The target is a carbonic anhydrase from the Parcubacteria group.

Target sequence: MSTSRKLSLLISCIDWRFWPKELLAIRKEIGDFDLLEIAGASKNIASPKHKADKHVVMENIEISIELHKIKTLILTNHLDCGAYGGSKKFKSYEDELKFHKKELAKAKKIVSKKFPSLKIRKYFISKNPKNNKVEVIHIK

Starting binder sequence: NNYDLESARRVIRAYRREMRALMADPGTSFEELEDFLQDFRATAYDILADLESSGEATEEEIEEIEEMIDEVLNELMDFMIKNFNEIEIRYLN

Backbone model:
């Protein structure tokens, strides 16, 4: 671990439909990363079901900063996420995307307040409605 | 599954050989590599869980196994990124 100064931490959901292409896209964009897989991904920061969910995730971020010297945190959510009630909760794909953009922005604000020196990247893992292929969206 | 250090090393090396055979075959599909990736990750979790629960492996030995696993994963992912056009990245403000 002594040479891993620019590692990133990726927070990802356990949903198998999306994580293979997500991991590939993130590796292509960022390079090496540590991985935290947790149901609901960034929901655990932005709108946790329980306060303990947020505590666990924030503690893992802190440990990654202290032990692994990470410089970047990668926050993700995905389409049809069961922790949010799935796509059926939304009137359209556009409403679902808009909702997750707001959730990722909220998670970013919470993390930045506690760890202001972290770079934070946001991704939404989706499907292109035209061809149904997995599409990884980098949200600036 | 009852992985010890010797069987863990043997299994990881076998996966590495299979991965490289898949990579060398021009007929290998992206879906076959995704299936391999999922299968190897599942086996890797089983290996690490068994080594931790047995108490027979040291922290350093477990780190060695983790490094072997990471080498396979990284080589596979790098190959998939380089050789396939299945990953679409879109940028949004």
């Amino acid at each position: 671990m002594s040479t891993s100064r620019k590692l990133s931490l990726l927070i990802s959901c356990i949903d198998w439909r999306f994580w293979p292409k997500e991991l590939l896209a993130i590796r292509k964009e960022i390079g090496d990363f540590d991985l935290l897989e947790i149901a609901g991904a960034s929901k655990n920061i932005a709108s946790p079901k329980h306060k303990a969910d947020k505590h666990v995730v924030m503690e893992n971020i802190e440990i990654s900063i202290e032990l692994h010297k990470i410089k970047t945190l990668i926050l993700t959510n995905h389409l049809d996420c069961g922790a949010y009630g799935g796509s059926k909760k939304f009137k359209s794909y556009e409403d679902e995307l808009k909702f997750h953009k707001k959730e990722l922005a909220k998670a970013k604000k919470i993390v930045s307040k506690k760890f202001p020196s972290l770079k934070i990247r946001k991704y939404f893992i989706s499907k292109n409605p035209k061809n149904n292929k997995v599409e990884v969206i980098h949200i600036k | 599954n009852n992985y010890d250090l010797e069987s863990a090393r043997r299994v990881i090396r076998a996966y590495r050989r299979e991965m490289r055979a898949l990579m060398a075959d021009p007929g290998t599909s992206f879906e076959e590599l995704e299936d391999f990736l999922q299968d190897f990750r599942a086996t890797a979790y089983d290996i690490l869980a068994d080594l931790e629960s047995s108490g027979e492996a040291t922290e350093e030995e477990i780190e060695e196994i983790e490094e072997m696993i990471d080498e396979v994963l990284n080589e596979l992912m790098d190959f998939m990124i380089k050789n396939f056009n299945e990953i679409e990245i879109r940028y949004l403000n």

All structures here are computed, and each change in binding is a prediction rather than a measurement.

## Variant 1: Q38N

The replacement Q38N, in the binder's second helix, comes out far behind the starting design in the prediction. Q38 rests against the target's W19 and P20, whereas with asparagine no reliable complex is modelled. The amide is kept but the side chain is one methylene shorter, which suggests that reaching these rings matters. The starting sequence remains the working design.

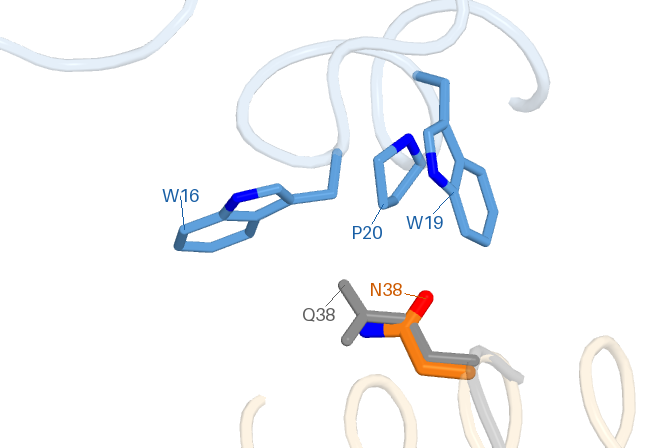
Q38N laid onto the earlier pose near W16, W19 and P20, with the old side chain gray, the new one orange and target residues blue. In every panel, a dashed line is a polar contact in that particular model; the text goes by what most predictions agree on, which may be fewer bonds.

## Variant 2: R41H

Predicted affinity rises with R41H, one turn further along the same helix. The arginine lies against the target's W19 and forms a salt bridge with its E37. Histidine keeps the W19 contact and hydrogen-bonds to E37 instead. A compact ring may suit the space beside the tryptophan better than a long, flexible chain, while still offering the carboxylate a partner. H41 joins the working design.

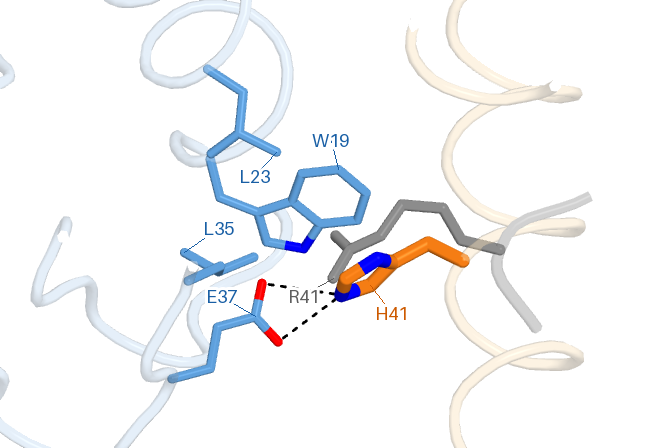
R41H among the target's W19, L23, L35 and E37.

## Variant 3: D78E

D78E, in the binder's third helix, is predicted to be strongly deleterious. Aspartate forms a salt bridge with the target's R27, and so does glutamate, so the contacts do not explain the loss. Evidently a negative charge here is not enough by itself. The working design keeps D78.

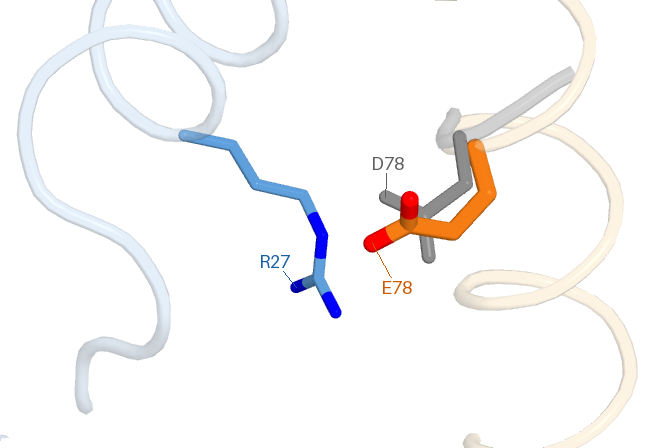
D78E beside the target's R27.

## Variant 4: F30Y, D78A and I89A

Together, F30Y, D78A and I89A are predicted to destabilize the complex severely, and the binder can no longer be placed with confidence. In the working design, F30 touches the target's L24, D78 pairs with its R27, and I89, in the binder's strand, lies against its A25 and E29. The replacements add a hydroxyl near a leucine, remove a charge and shrink a nonpolar side chain. Any of these could be costly, and none is kept.

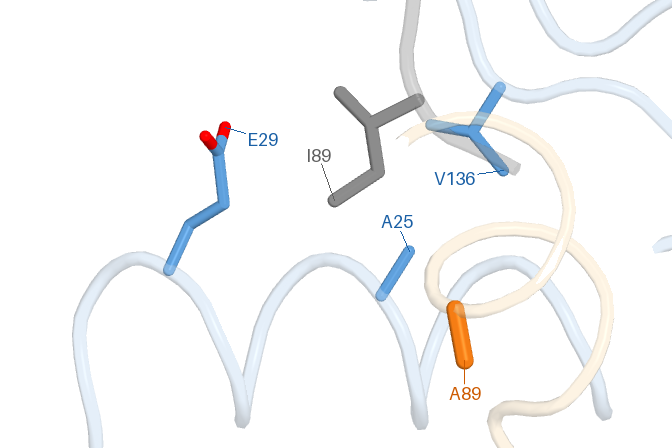
I89A laid onto the earlier pose, with the target's A25, E29 and V136.

## Variant 5: D78W, I87V and R90K

The combination of D78W, I87V and R90K comes out behind in the prediction. W78 gives up the salt bridge to the target's R27, but lies against R27 and G31 and hydrogen-bonds to D32. V87, in the loop before the binder's strand, still meets the target's L24 and A25 and adds K21. K90 keeps the arginine's contacts and gains a salt bridge with the target's E135.

Elsewhere, the binder's I89 reaches the target's Y123 and V136, but N74 no longer lies against the target's R27, nor Y91 against its E29, and E88 loses its backbone hydrogen bond to V136. New contacts need not add up to a better interface. The cost cannot be assigned to one replacement, and all three are dropped.

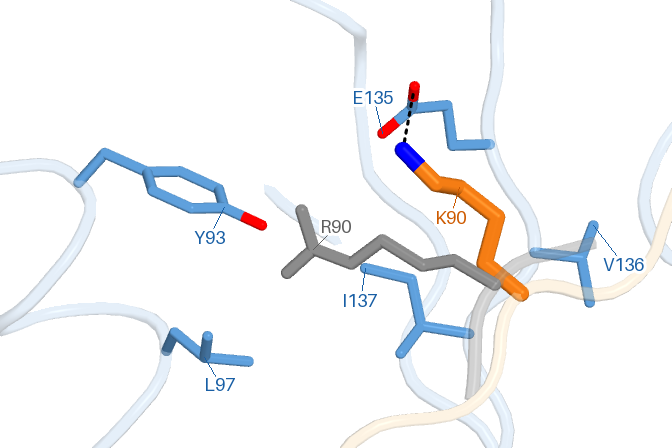
R90K near the target's L97, E135, V136 and I137.

## Variant 6: R90V

R90V, in the binder's strand, is predicted to be beneficial. The arginine lies across the target's E135 and I137, while its backbone hydrogen-bonds to V136 and H138, pairing the binder's strand with the target's. Valine keeps those bonds and the I137 contact. Since β-branched residues favor strand geometry, it may steady the pairing while offering a nonpolar surface to the isoleucine. V90 is carried forward alongside H41.

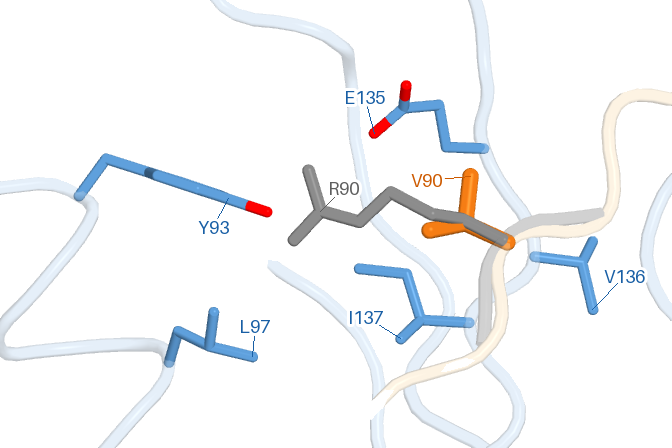
R90V with the target's Y93, L97, E135, V136 and I137.

## Variant 7: E34R, E86D and L92Q

With E34R, E86D and L92Q, predicted affinity falls sharply, and no dependable binding arrangement emerges. The binder's E34 had formed a salt bridge with the target's K21, so arginine would bring like charges together. E86, in a loop, only grazed K21. L92 had nestled against the target's L97 and I137, a nonpolar patch that should suit glutamine poorly. The charge reversal and the lost leucine are both plausible causes, but they are not separated here. The working design is unchanged.

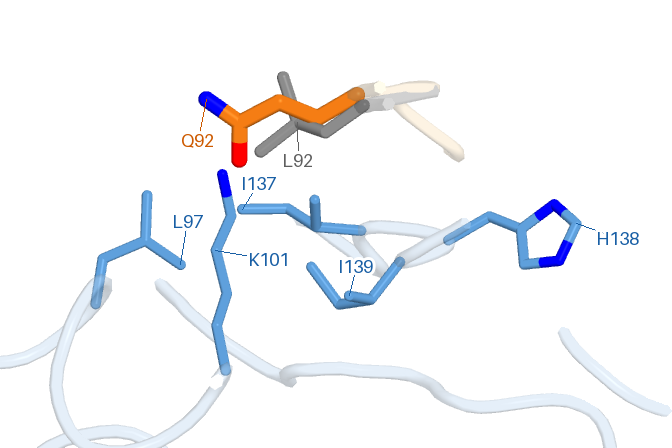
L92Q near the target's L97, K101, I137 and H138.

## Variant 8: I81V

Trimming the third helix's I81 to valine, I81V, puts the design behind in the prediction. Isoleucine spans the target's L24, R27 and K28, while valine reaches only L24 and K28. Arginine and lysine have hydrocarbon stems that make useful packing surfaces, and the extra carbon of isoleucine appears to be needed to cover R27. I81 stays.

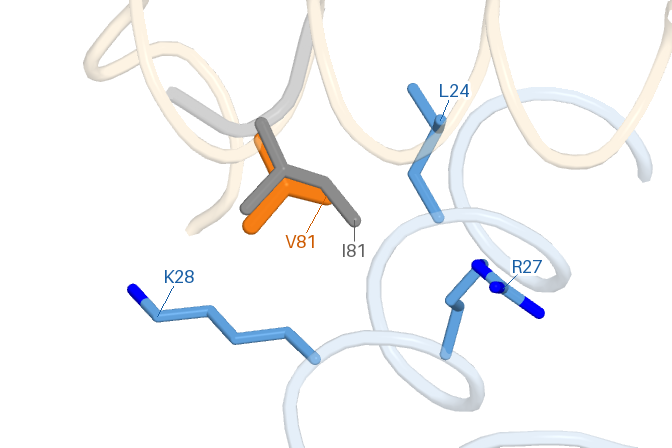
I81V against the target's L24, R27 and K28.

## Variant 9: D78L

D78L is predicted to destabilize the complex greatly. Leucine branches much as aspartate does but cannot form the salt bridge with the target's R27, and the modelled binder finds no convincing position. Losing the charge may contribute, although glutamate kept it and also fared badly. The replacement is discarded.

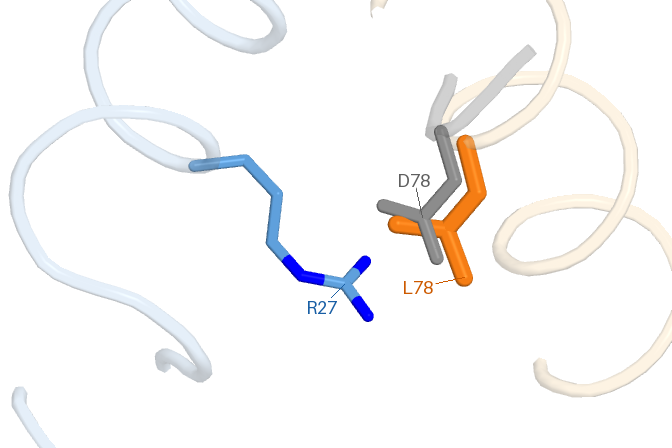
D78L next to the target's R27.

## Variant 10: H41P, N74W and D78W

A variant carrying H41P, N74W and D78W comes out far behind in the prediction, with no trustworthy model of the complex. Proline removes the histidine that met the target's W19 and E37, and it is likely to distort the second helix. The tryptophans displace the side chains that held the target's R27, N74 by a hydrogen bond and D78 by a salt bridge. W78 was compatible with a defined complex in variant 5, so it may not be the whole cause. None of the three is retained.

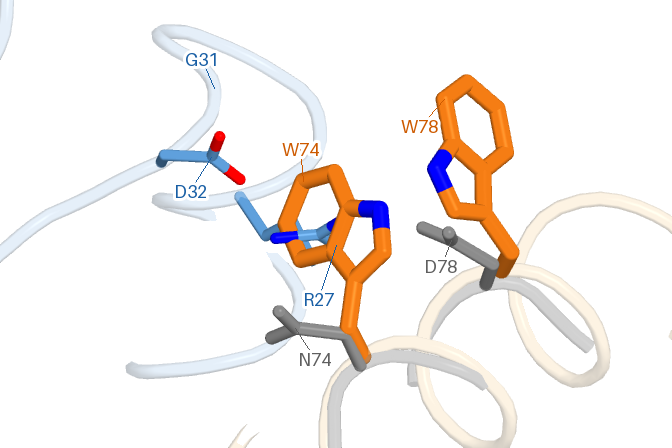
N74W and D78W laid onto the earlier pose, near the target's R27, G31 and D32.

## Variant 11: M77K

Predicted affinity drops steeply with M77K, in the third helix. Methionine fits against the target's L23, L24 and R27, but with lysine the binder's placement becomes uncertain. The two side chains are similarly long and flexible, so charge is the likely difficulty: an ammonium group would sit among leucines and close to an arginine. The working design keeps M77.

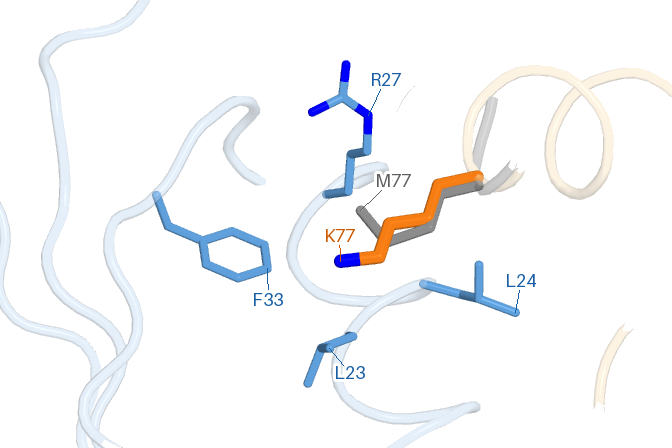
M77K laid onto the earlier pose, with the target's L23, L24, R27 and F33.

## Variant 12: D78A

On its own, D78A is predicted to be highly deleterious. Alanine cannot pair with the target's R27, and no well-defined complex is obtained. This replacement would thus have been enough to undermine variant 4, which leaves the effects of F30Y and I89A unknown. With longer, nonpolar and smaller side chains all faring poorly, the site seems to favor aspartate's particular combination of charge and reach. D78 remains.

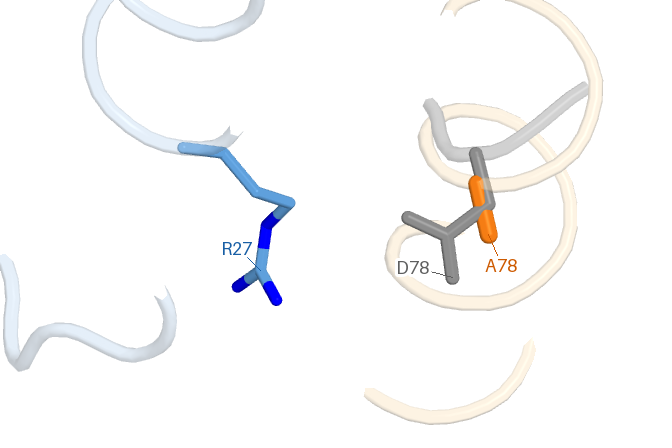
D78A facing the target's R27.

## Variant 13: I87K

The loop replacement I87K lands far behind the working design in the prediction. Isoleucine sits against the target's K21, L24 and A25, whereas lysine leaves this patch and only brushes K133 as the whole binder shifts. Some contacts appear, including the binder's I89 with the target's K21 and V90 with K133. However, the strand pairing frays, losing the backbone bonds from E88 to the target's V136 and from V90 to its H138. A nonpolar residue at 87 probably helps hold the strand in place, and I87 is kept.

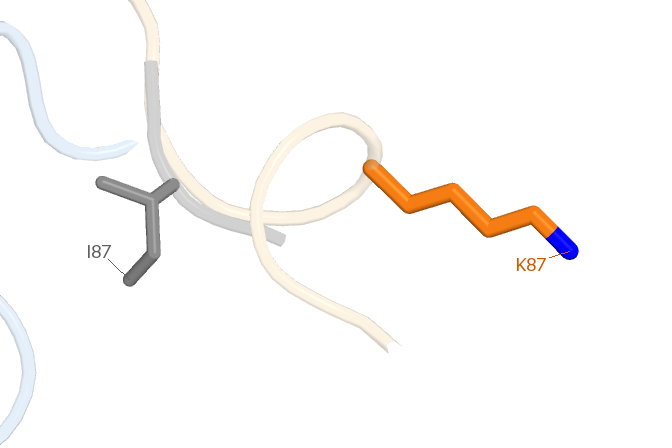
I87K, with the old binder laid onto the new pose and no target residue near enough to be drawn.

## Variant 14: Y91Q

Y91Q, in the binder's strand, is predicted to be roughly neutral. Tyrosine hydrogen-bonds to the target's E29 and lies against E29 and H138. Glutamine hydrogen-bonds to both and touches H138 and K140, while the neighboring L92 gains contact with the target's K101. The ring seems dispensable when another polar side chain can serve the same partners. With no clear gain, the working design retains Y91.

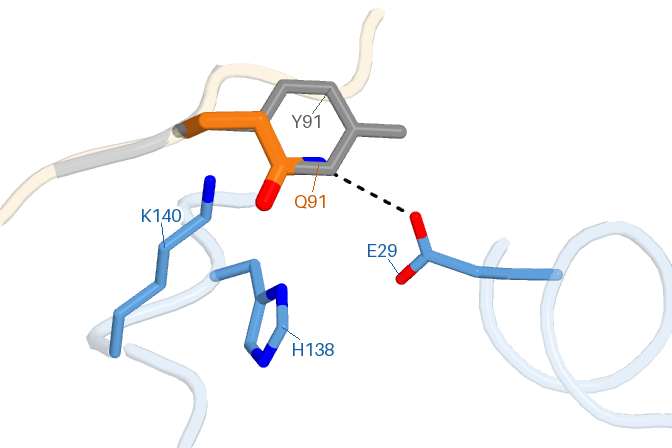
Y91Q among the target's E29, H138 and K140.

## Variant 15: I81A, E86L and Y91R

Combining I81A, E86L and Y91R brings a large fall in predicted affinity and leaves the binding mode unresolved. Alanine removes most of the side chain that covered the target's L24, R27 and K28. E86 had only a marginal contact with the target's K21, and arginine replaces the tyrosine that met its E29 and H138. Because even valine at 81 was unfavorable, I81A is a reasonable suspect, though it is not isolated. The variant is set aside.

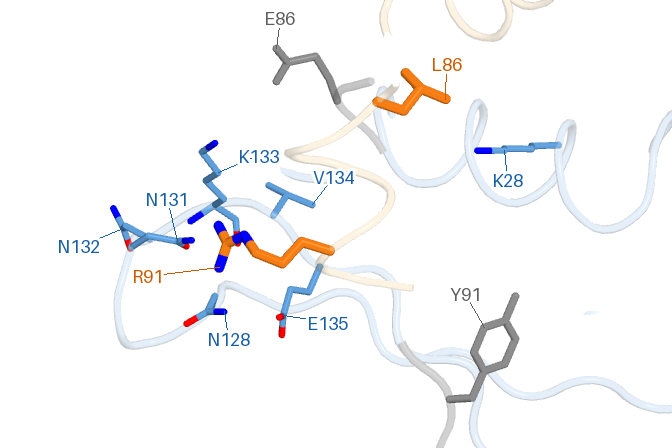
Y91R and E86L laid onto the earlier pose, with target residues including K28, K133, V134 and E135.

## Variant 16: E88Y

E88Y, at the start of the binder's strand, is predicted to destabilize the complex. Glutamate sits close to the like charge of the target's E135, and its backbone bonds to V136. Tyrosine removes the repulsion, touching and hydrogen-bonding to E135, but the backbone bond is lost.

Other contacts rearrange as well. The binder's L37 gains the target's L24 and I87 moves from K21 to K28, while E34 loses its salt bridge with K21 and M77 loses L23. Accommodating the bulky ring may cost more than the charge relief earns. E88Y is not adopted.

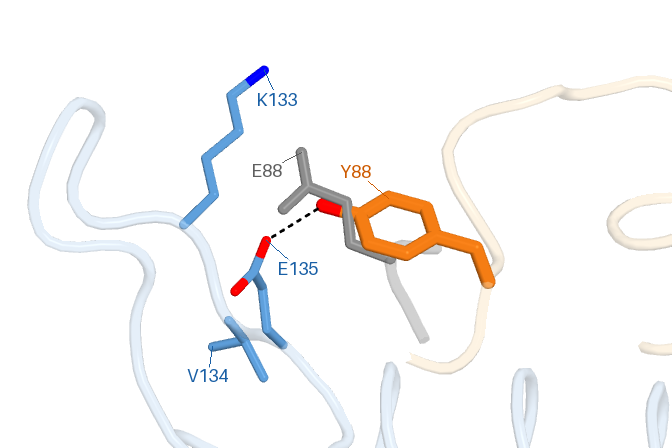
E88Y beside the target's K133, V134 and E135.

## Variant 17: Q38M, Y45K and E88N

Q38M, Y45K and E88N together come out ahead in the prediction. M38 gives up glutamine's hydrogen bond to the backbone of the target's W16 but keeps W19 and P20, offering them a long nonpolar chain. This fits the idea, from Q38N, that reach matters here. Further along the second helix, Y45 had no consistent contact, whereas K45 forms a salt bridge with the target's E37.

N88 trades the repulsion with the target's E135 for a hydrogen bond and, unlike tyrosine, preserves the backbone bond to V136. The binder's E34 also gains the target's P20, while I87 loses K21. Each replacement is chemically sensible, but their shares of the gain are unknown. All three enter the working design.

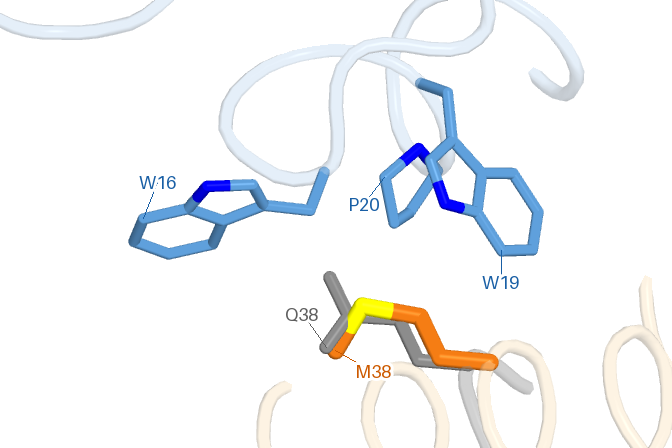
Q38M with the target's W16, W19 and P20.

## Variant 18: F30L, L37R and L92I

The set F30L, L37R and L92I is predicted to be severely deleterious, and no credible complex is modelled. The binder's F30 had covered the target's K21 and L24, its L37 had lain against W19 and P20, and its L92 had met L97 and I137. Putting a charge against the tryptophan and proline looks the most disruptive, but the smaller side chain at 30 and the altered branching at 92 could also contribute. None is carried forward.

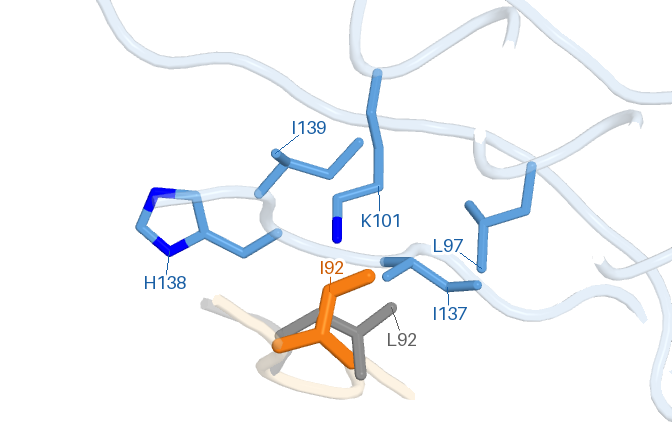
L92I near the target's L97, K101, I137 and H138.

## The resulting design

The best design is variant 17, which carries Q38M, R41H, Y45K, E88N and R90V. It comes out far ahead of the starting design in the prediction, with a confidently modelled interface.

Final sequence: NNYDLESARRVIRAYRREMRALMADPGTSFEELEDFLMDFHATAKDILADLESSGEATEEEIEEIEEMIDEVLNELMDFMIKNFNEINIVYLN

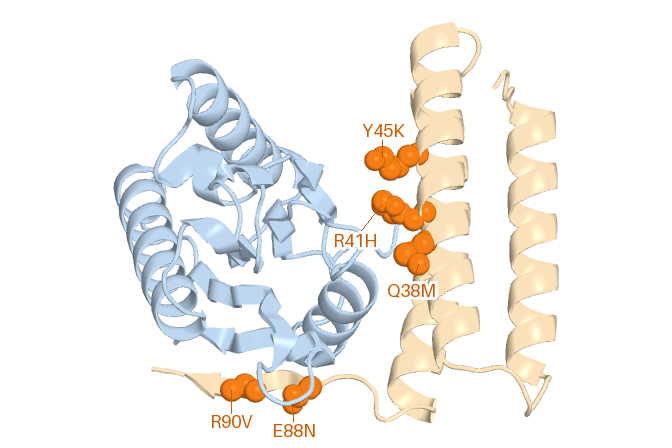
The whole final complex, with the target pale blue, the binder pale orange and the side chains that differ from the start as orange spheres.

## What the target wants

The predictions favor nonpolar cover for the target's helical stretch from W19 to E29. The binder's L37 and M38 lie against W19 and P20, with a compact H41 beside W19, while F30, M77, M80, I81 and I87 surround L24. Avoid shortening the side chain at 38 or 81, or placing lysine at 77 or 87.

Around this patch, the favored design meets target charges with suitable partners: the binder's E34 with K21, K45 with E37, D70 with K6, and N74 and D78 with R27. Position 78 is especially exacting, since even glutamate is a poor substitute for aspartate.

Finally, the predictions favor intact backbone pairing between binder residues 88 to 92 and target residues V136 to K140. Valine suits position 90, leucine at 92 covers the target's L97 and I137, and 91 accepts either tyrosine or glutamine. At 88, the favored design has a small, neutral hydrogen-bonding residue facing the target's E135. Avoid replacements that gain a side-chain contact at the expense of this pairing.